A leucine on a surface loop, flanked by a proline and a glycine, marked this site on an AMP-binding protein from Paracoccus. Nearby lay an alanine-rich helix and a short strand, with charged residues around the edges. The binder was a nanobody of 113 residues.

Target sequence: MQARVGALAHALTQDYGITEGDRVLVQSANCLQMLETMFACWRIGAVWVPANFRLSPDDLAYLAQSSGAKAIFCGAQFPDHAAACAVHIPAIIPIGVSPLGPDHDALIARNMGRMPPEAAMARDDPA

Starting nanobody: DVQLVESGGGLVQPGGSLRLSCAASESTFSEYLMAWYRQGPGEQRELVAVIFPAGRANYADSVKGRFTISRDNAKNMVYLLMSNLRPEDTAVYYCNRHTNAPWGQGTQVTVSS

Predicted complex (target, then binder):
Amino acid sequence: MQARVGALAHALTQDYGITEGDRVLVQSANCLQMLETMFACWRIGAVWVPANFRLSPDDLAYLAQSSGAKAIFCGAQFPDHAAACAVHIPAIIPIGVSPLGPDHDALIARNMGRMPPEAAMARDDPA
Amino acid sequence: DVQLVESGGGLVQPGGSLRLSCAASESTFSEYLMAWYRQGPGEQRELVAVIFPAGRANYADSVKGRFTISRDNAKNMVYLLMSNLRPEDTAVYYCNRHTNAPWGQGTQVTVSS
Repeated sequence: MQARVGALAHALTQDYGITEGDRVLVQSANCLQMLETMFACWRIGAVWVPANFRLSPDDLAYLAQSSGAKAIFCGAQFPDHAAACAVHIPAIIPIGVSPLGPDHDALIARNMGRMPPEAAMARDDPA
Repeated sequence: DVQLVESGGGLVQPGGSLRLSCAASESTFSEYLMAWYRQGPGEQRELVAVIFPAGRANYADSVKGRFTISRDNAKNMVYLLMSNLRPEDTAVYYCNRHTNAPWGQGTQVTVSS
């Protein structure tokens, strides 16, 4: 859990430019991955905003627009929801394998062992 | 660093067509959602179209049925085919992705008789 949360937090800051105070919307059925998004947001000071997974694509898009969210995690079983939100929030991260782009697990795998910029330094820090 | 270069703008009559191009320098381009934005005189920048890595697209209501976004992942290119252009489509058009990429200079589209 901790290593995965650190990797996800690193991706949010470095790949998506999410900073303290930014809102991150999460639309998924309850799962472990949803909890990982919550802890990653908390680690970097972002505001975790869960959405009702039963919202229609248009209702979720309205929430995305009105909330001012900078990113959304969207369950891979809801591709129409992700597409609807993309005109308001271009930072779309699927939870689960998806043709929409790198998913939550792919981002974690790419960043495993990394931390957001304020993480403890490893002895082989390049600087 | 990502560099995005827009091109293909110009002066066109109402009802005309233009094809905008966006060249990206980043090798991971094919993994990201890409978008076209526009900024009209005195307006805020607005998103007009998005395209996912696998090619699924969506559009702002103001351009649905008239604009088509596409991508060529092998060439790191994104395109915007604009048809049935109207004076209100006059703007500087920008492409970008949803990450920490800087904005390019954009390409001017002017729709005037």

All structures here were computed, and every statement about binding is a prediction from a modeled interface, not a measurement. Numbering runs sequentially along each chain, not by an antibody scheme. Each variant was made from the current lead, initially the starting nanobody, and every edited residue belongs to the binder.

The first variant, Val50→Tyr + Phe52→Val, changed the binder's CDR2 loop. Val50 had rested on target Ala86 and Val87, and Phe52 on target Ala83, Ala86, Ile92 and Leu100. Predicted affinity fell, and no reliable pose emerged. Moving the aromatic ring may have crowded the helix while leaving a gap beside it.

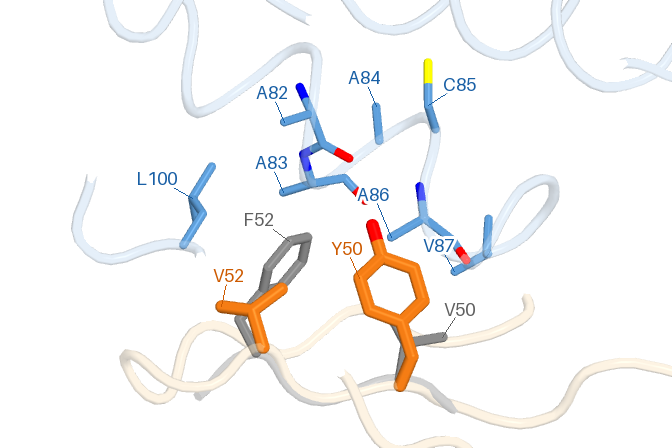
Val50→Tyr + Phe52→Val laid onto the earlier pose, with old side chains gray, new ones orange and target residues, including Ala83, Ala86, Val87 and Leu100, blue. These views use one predicted model apiece and draw its polar contacts as dashes; the text counts only contacts that most of the models share.

Tyr32→Asn + Leu33→Glu altered CDR1, where Tyr32 grazed target Asp15 and Leu33 lay against target Pro90. This variant was predicted to bind worse and could not be placed with confidence. A carboxylate would probably lose water beside proline without gaining a partner, although the tyrosine edit may also have contributed.

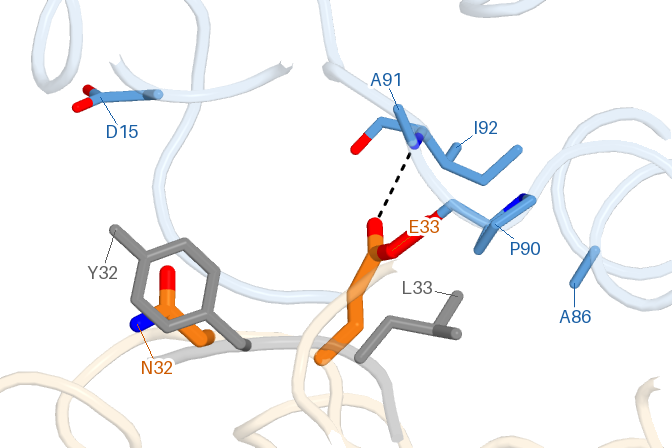
Tyr32→Asn + Leu33→Glu near target Asp15, Pro90 and Ile92.

Val50→Leu lengthened the side chain facing target Ala86 and Val87. Predicted affinity dropped, and the pose became uncertain. Leucine is also nonpolar, so this result, like the earlier tyrosine, suggested limited room against the helix.

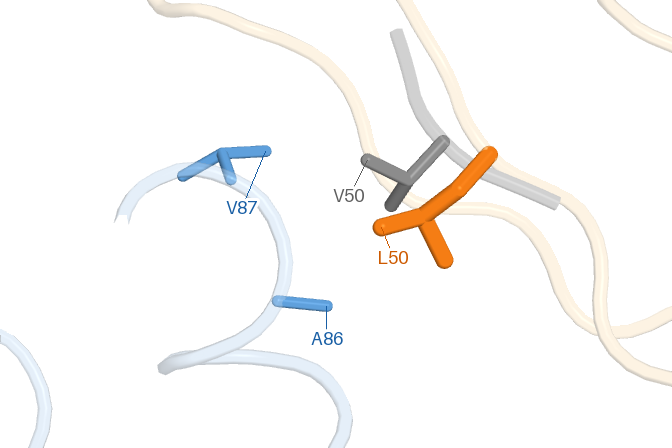
Val50→Leu beside target Ala86 and Val87.

In Glu31→Ser + His98→Gln, the old glutamate had formed a salt bridge with target Arg110, and the CDR3 histidine had touched target Pro90 and Ala91. Predicted affinity was about the same, and the edits were not kept. Ser31 only brushed target Gly101 and Pro102, Gln98 hydrogen-bonded to the backbone of target Ile92, and binder Leu33 lost contact with target Pro90. The new bond may have offset the losses, or the lost contacts may have been worth little.

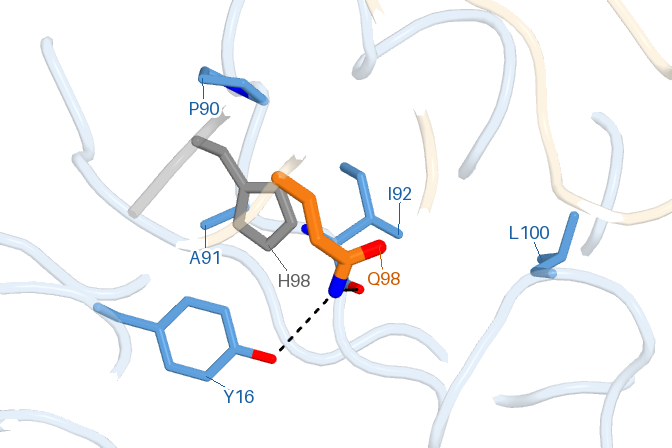
His98→Gln with target Pro90, Ala91 and Ile92.

Pro53→Gln + Ala54→Leu changed the part of CDR2 facing the target's leucine loop. Pro53 had sat against target Leu100 and Gly101, while Ala54 scarcely reached target Pro99. The variant was predicted to bind far better and became the current lead.

Both new residues made backbone-to-backbone hydrogen bonds with target Leu100. Gln53 lay against target Gly101 and Pro102, and Leu54 covered target Pro99, Leu100 and Gly101. Binder Phe52 also gained contact with target Ala82, and binder Arg56 with target Leu100. Proline lacks a backbone NH and restricts the chain's shape, so removing it plausibly let the loops pair, while leucine added nonpolar surface. This variant could not separate the two contributions.

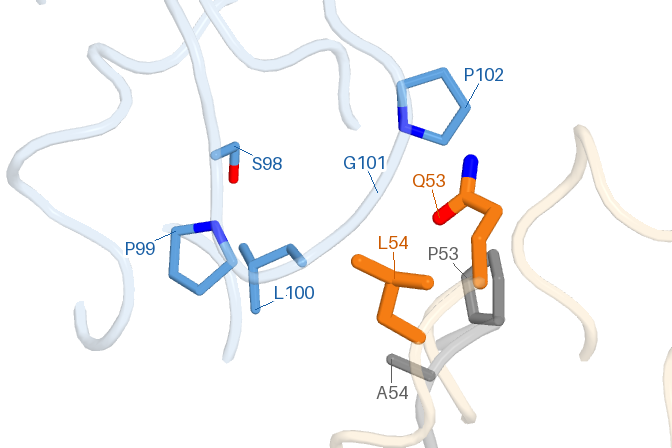
Pro53→Gln + Ala54→Leu along the target loop from Ser98 to Pro102.

Phe52→Ile + Leu54→Ile replaced the ring touching the target's helix, Ile92 and Leu100, along with the leucine covering target Pro99 to Gly101. Predicted affinity fell sharply, with no dependable pose. Isoleucine branches close to the backbone and may have reproduced neither the ring's broad face nor leucine's reach.

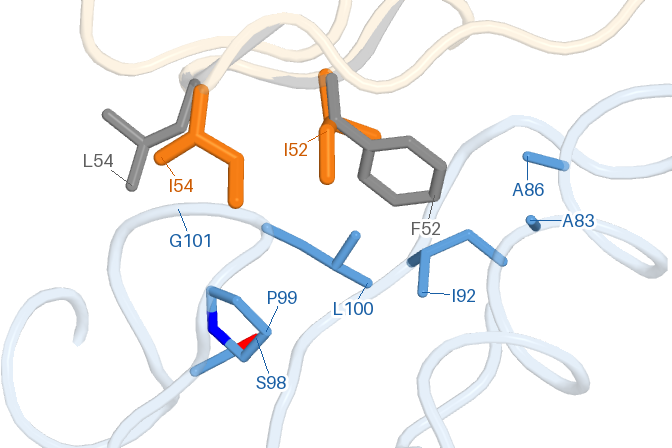
Phe52→Ile + Leu54→Ile laid onto the earlier pose, near target Ala83, Ile92, Pro99 and Leu100.

Tyr59→Asn + Thr99→Ile paired a CDR2 edit with one in CDR3. Tyr59 had skimmed target Val87, while Thr99 had touched target Asp15 and Tyr16 and hydrogen-bonded to the Asp15 backbone. Predicted affinity hardly moved, and the current lead stayed. Asn59 still skimmed the same valine, and Ile99 made no lasting contact, suggesting that neither original side chain was essential.

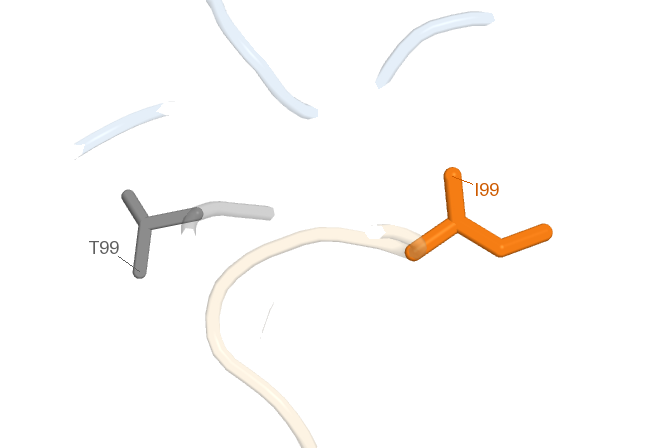
Thr99→Ile, with the old binder laid onto the new pose and no target residue close enough to draw.

Phe52→Tyr + Leu54→Gln added polar groups at two positions that both touched target Leu100. The variant was predicted to bind far worse, and its placement was unresolved. The hydroxyl and amide may have lacked hydrogen-bond partners on this largely nonpolar surface.

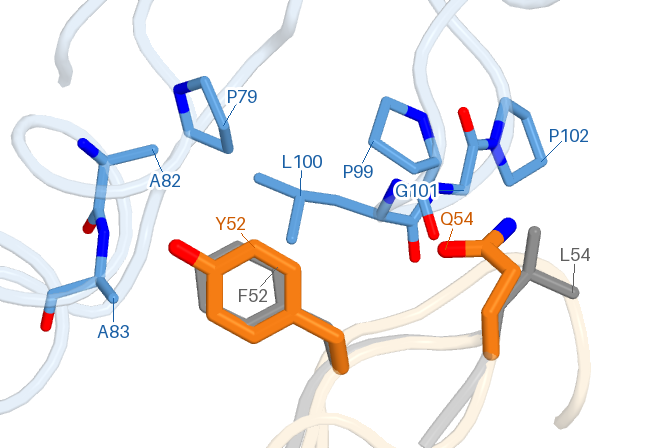
Phe52→Tyr + Leu54→Gln laid onto the earlier pose, near target Ala82, Ala83, Pro99 and Leu100.

Asn100→Thr changed a CDR3 residue whose backbone hydrogen-bonded to that of target Asp15. Predicted affinity fell steeply. Thr100 rested against target Tyr16, and the backbone bond was gone. Side chains influence backbone geometry, so the branched threonine may have bent the loop away from its partner.

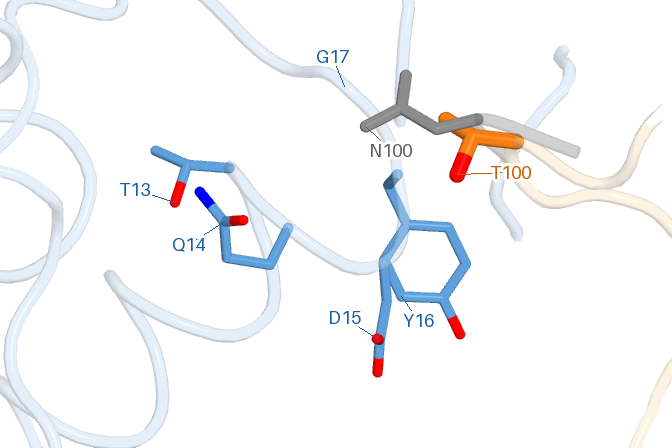
Asn100→Thr beside target Gln14, Asp15, Tyr16 and Gly17.

Tyr32→Leu + Leu33→Asp returned to the residues that grazed target Asp15 and leaned on target Pro90, respectively. The variant was predicted to bind much worse and had no trustworthy pose. As with glutamate, a charge facing proline was a plausible cause, but the accompanying edit again prevented a firm assignment.

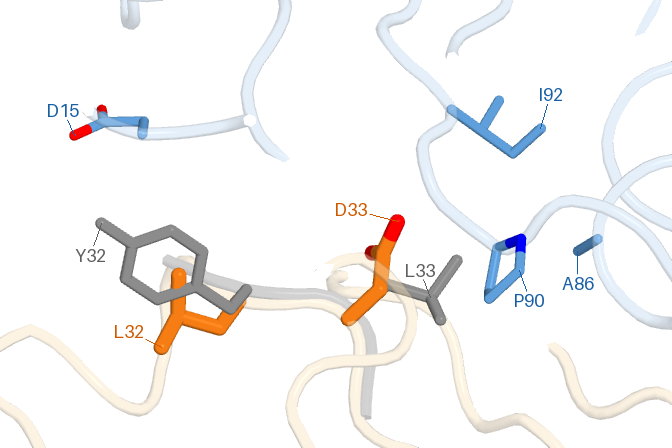
Tyr32→Leu + Leu33→Asp laid onto the earlier pose, near target Asp15, Pro90 and Ile92.

Leu33→Tyr + Leu54→Val enlarged the residue on target Pro90 and shortened the one on target Pro99 to Gly101. Predicted affinity dropped a long way, leaving the complex poorly defined. Crowding at the first position, lost packing at the second, or both could have been responsible.

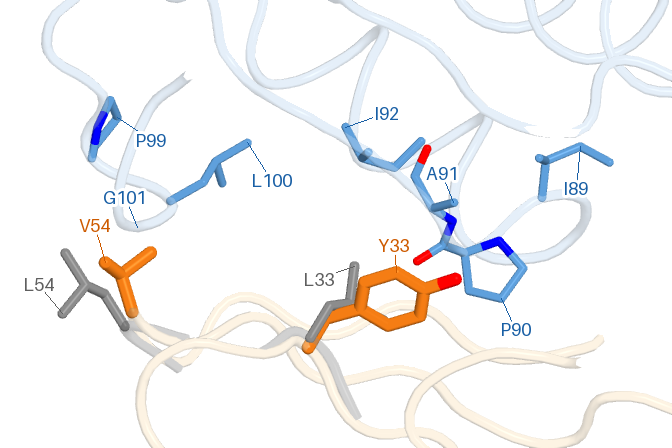
Leu33→Tyr + Leu54→Val laid onto the earlier pose, near target Pro90, Ile92, Pro99 and Leu100.

Tyr32→Val + Thr99→Ser trimmed two neighbors of target Asp15: the tyrosine that brushed it and the threonine bonded to its backbone. This variant was predicted to bind far worse, with no convincing pose. Those contacts did not readily explain the loss. Since binder position 99 had tolerated isoleucine, Tyr32 may have helped shape CDR1, though it was never edited alone.

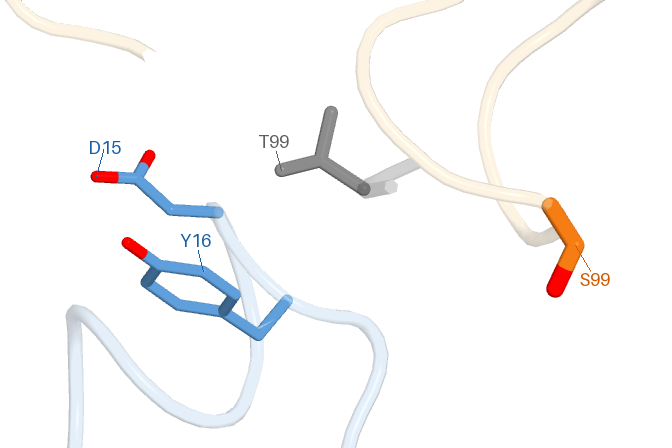
Thr99→Ser laid onto the earlier pose, beside target Asp15 and Tyr16.

Phe52→Glu put an acid in place of the ring lying among target Ala82, Ala83, Ala86, Ile92 and Leu100. Predicted affinity plunged, and the binder could not be reliably positioned. None of those side chains can compensate a charge, so the edit probably sacrificed packing and added the cost of stripping water from a carboxylate.

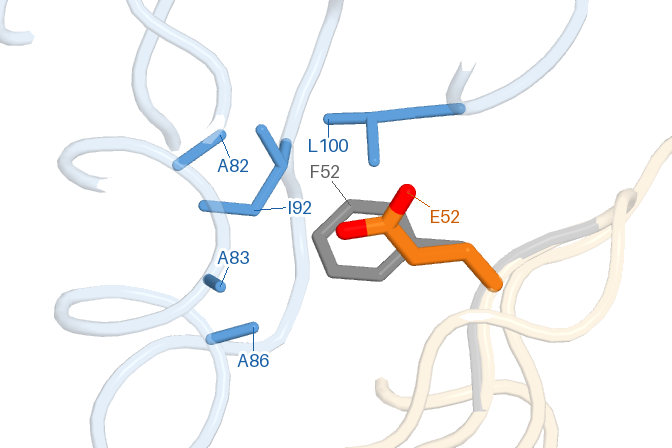
Phe52→Glu laid onto the earlier pose, among target Ala82, Ala83, Ala86, Ile92 and Leu100.

Leu33→Phe exchanged the leucine on target Pro90 for an aromatic ring. The variant was predicted to bind much worse, and no clear pose formed. Nonpolar character alone was apparently insufficient, and the ring, like tyrosine's, may have been too bulky.

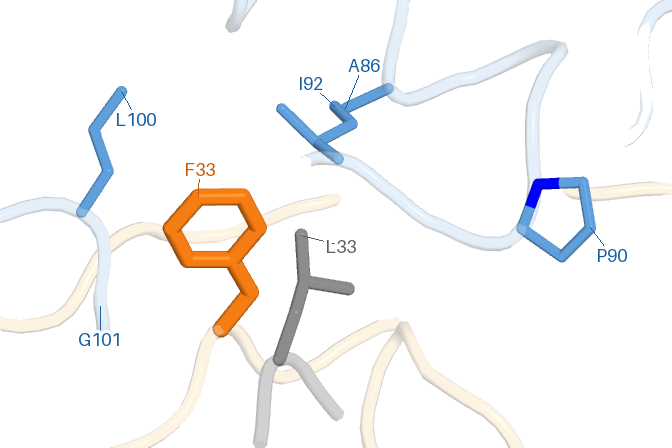
Leu33→Phe near target Ala86, Pro90 and Ile92.

Leu33→Ile moved the branch point of that same side chain on target Pro90. Predicted affinity rose, and this variant became the current lead. Ile33 kept the proline contact and also reached target Ile92. Because the two isomers are equal in size, the gain probably came from a closer match of shape.

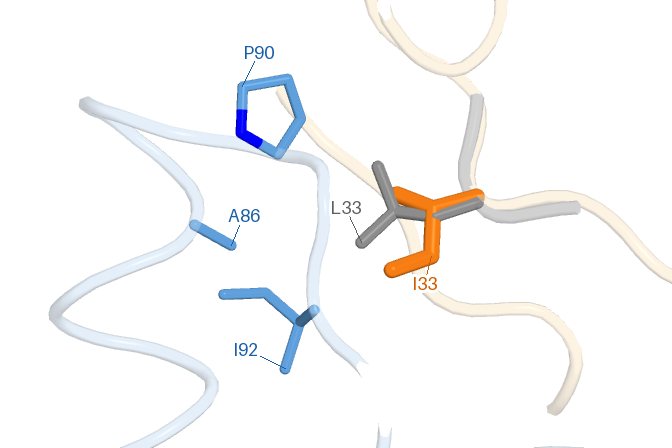
Leu33→Ile near target Ala86, Pro90 and Ile92.

Phe52→Leu + Tyr59→Trp changed the ring between the target's helix and Leu100, together with the tyrosine skimming target Val87. Predicted affinity fell heavily, and the pose was unreliable. Ring loss was the likelier cause, since every variant lacking Phe52 had fared poorly, but tryptophan's bulk could not be excluded.

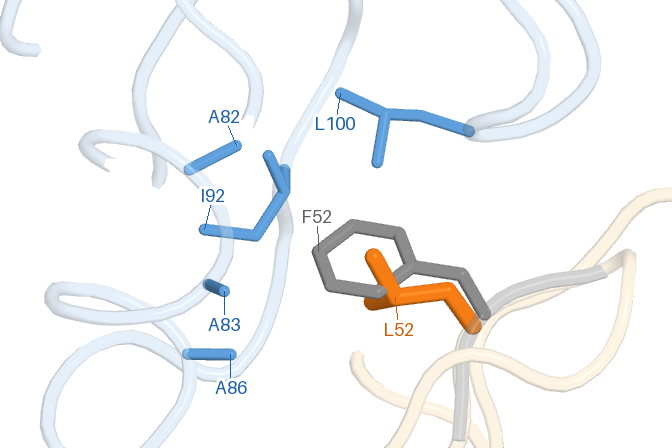
Phe52→Leu among target Ala82, Ala83, Ala86, Ile92 and Leu100.

Arg56→Phe replaced a CDR2 residue that formed a salt bridge with target Asp80 and lay along target Ala83 and Leu100. The variant was predicted to bind far worse and lacked a credible pose. Arginine offers a nonpolar stem and a charged tip, and phenylalanine presumably could not fill both roles.

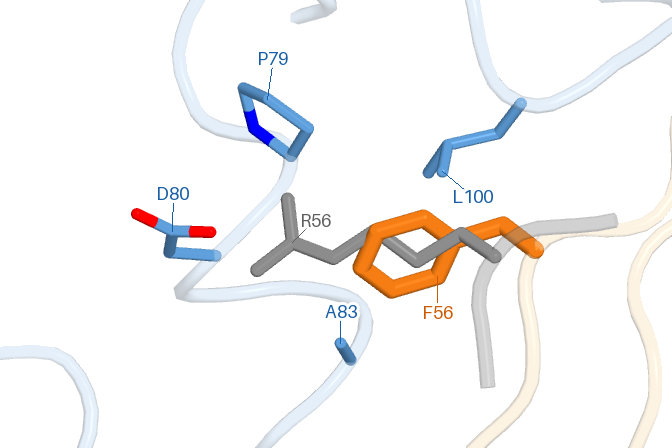
Arg56→Phe beside target Asp80, Ala83 and Leu100.

Glu31→Asp shortened the acid paired with target Arg110. Predicted affinity held roughly level, and the edit was not carried forward. Asp31 preserved the salt bridge, while binder Arg56 lost its packing against target Asp80. Together with the serine variant, this suggested that position 31 was forgiving.

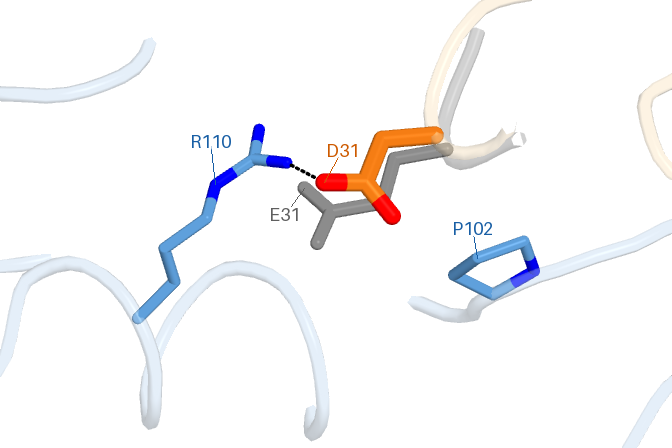
Glu31→Asp with target Pro102 and Arg110.

Leu54→Asn introduced a polar residue of similar size where leucine covered target Pro99 to Gly101 and bonded to the target's Leu100 backbone. Predicted affinity fell greatly. Asn54 touched only target Pro99, and its backbone hydrogen bond moved to that residue. Binder Ile33, Val50 and Phe52 lost contact with target Ile92, Val87 and Ala82, respectively. Leucine's packing therefore seemed to help seat the wider interface.

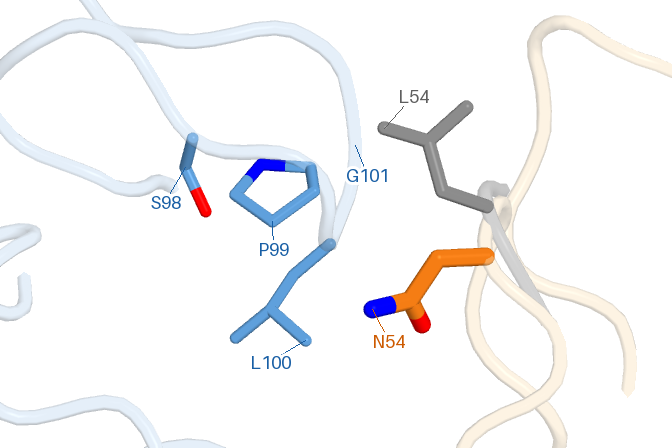
Leu54→Asn along target Ser98, Pro99, Leu100 and Gly101.

The best design overall carried Leu33→Ile + Pro53→Gln + Ala54→Leu. It was predicted to bind far better than the starting nanobody, and its interface was modeled with confidence.

Final nanobody: DVQLVESGGGLVQPGGSLRLSCAASESTFSEYIMAWYRQGPGEQRELVAVIFQLGRANYADSVKGRFTISRDNAKNMVYLLMSNLRPEDTAVYYCNRHTNAPWGQGTQVTVSS

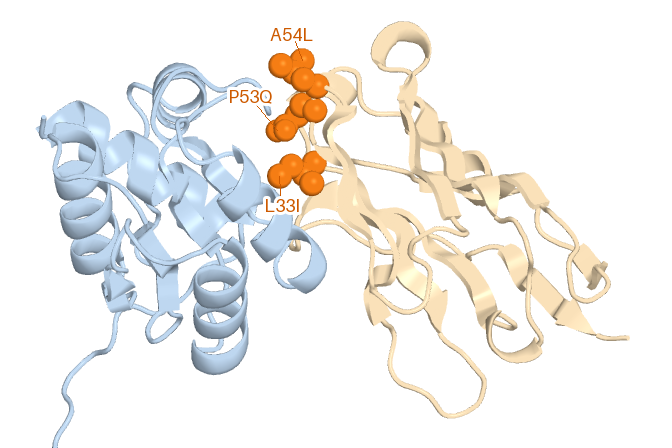
The whole final complex, with the target pale blue, the binder pale orange and the side chains from Leu33→Ile + Pro53→Gln + Ala54→Leu as orange spheres.

Against this target, the predictions favored a closely fitted, largely nonpolar interface centered on CDR2. On the binder, that meant phenylalanine at 52 between the target's helix and loop, a small valine at 50 against the helix, and arginine at 56 reaching target Asp80. They also favored glutamine at 53 together with leucine at 54, both backbones bonded to target Leu100. Outside CDR2, they preferred isoleucine at 33 against target Pro90 and Ile92, and asparagine at 100 beside target Gln14 to Tyr16.

Binder positions 31, 59, 98 and 99 accepted some edits without predicted gain. The predictions argued against extra bulk at 50, a ring at 33, a polar side chain at 54, threonine at 100, and the tested replacements of Phe52 and Arg56. Acids at 33 and loss of Tyr32 also looked unfavorable, although that evidence came only from paired edits.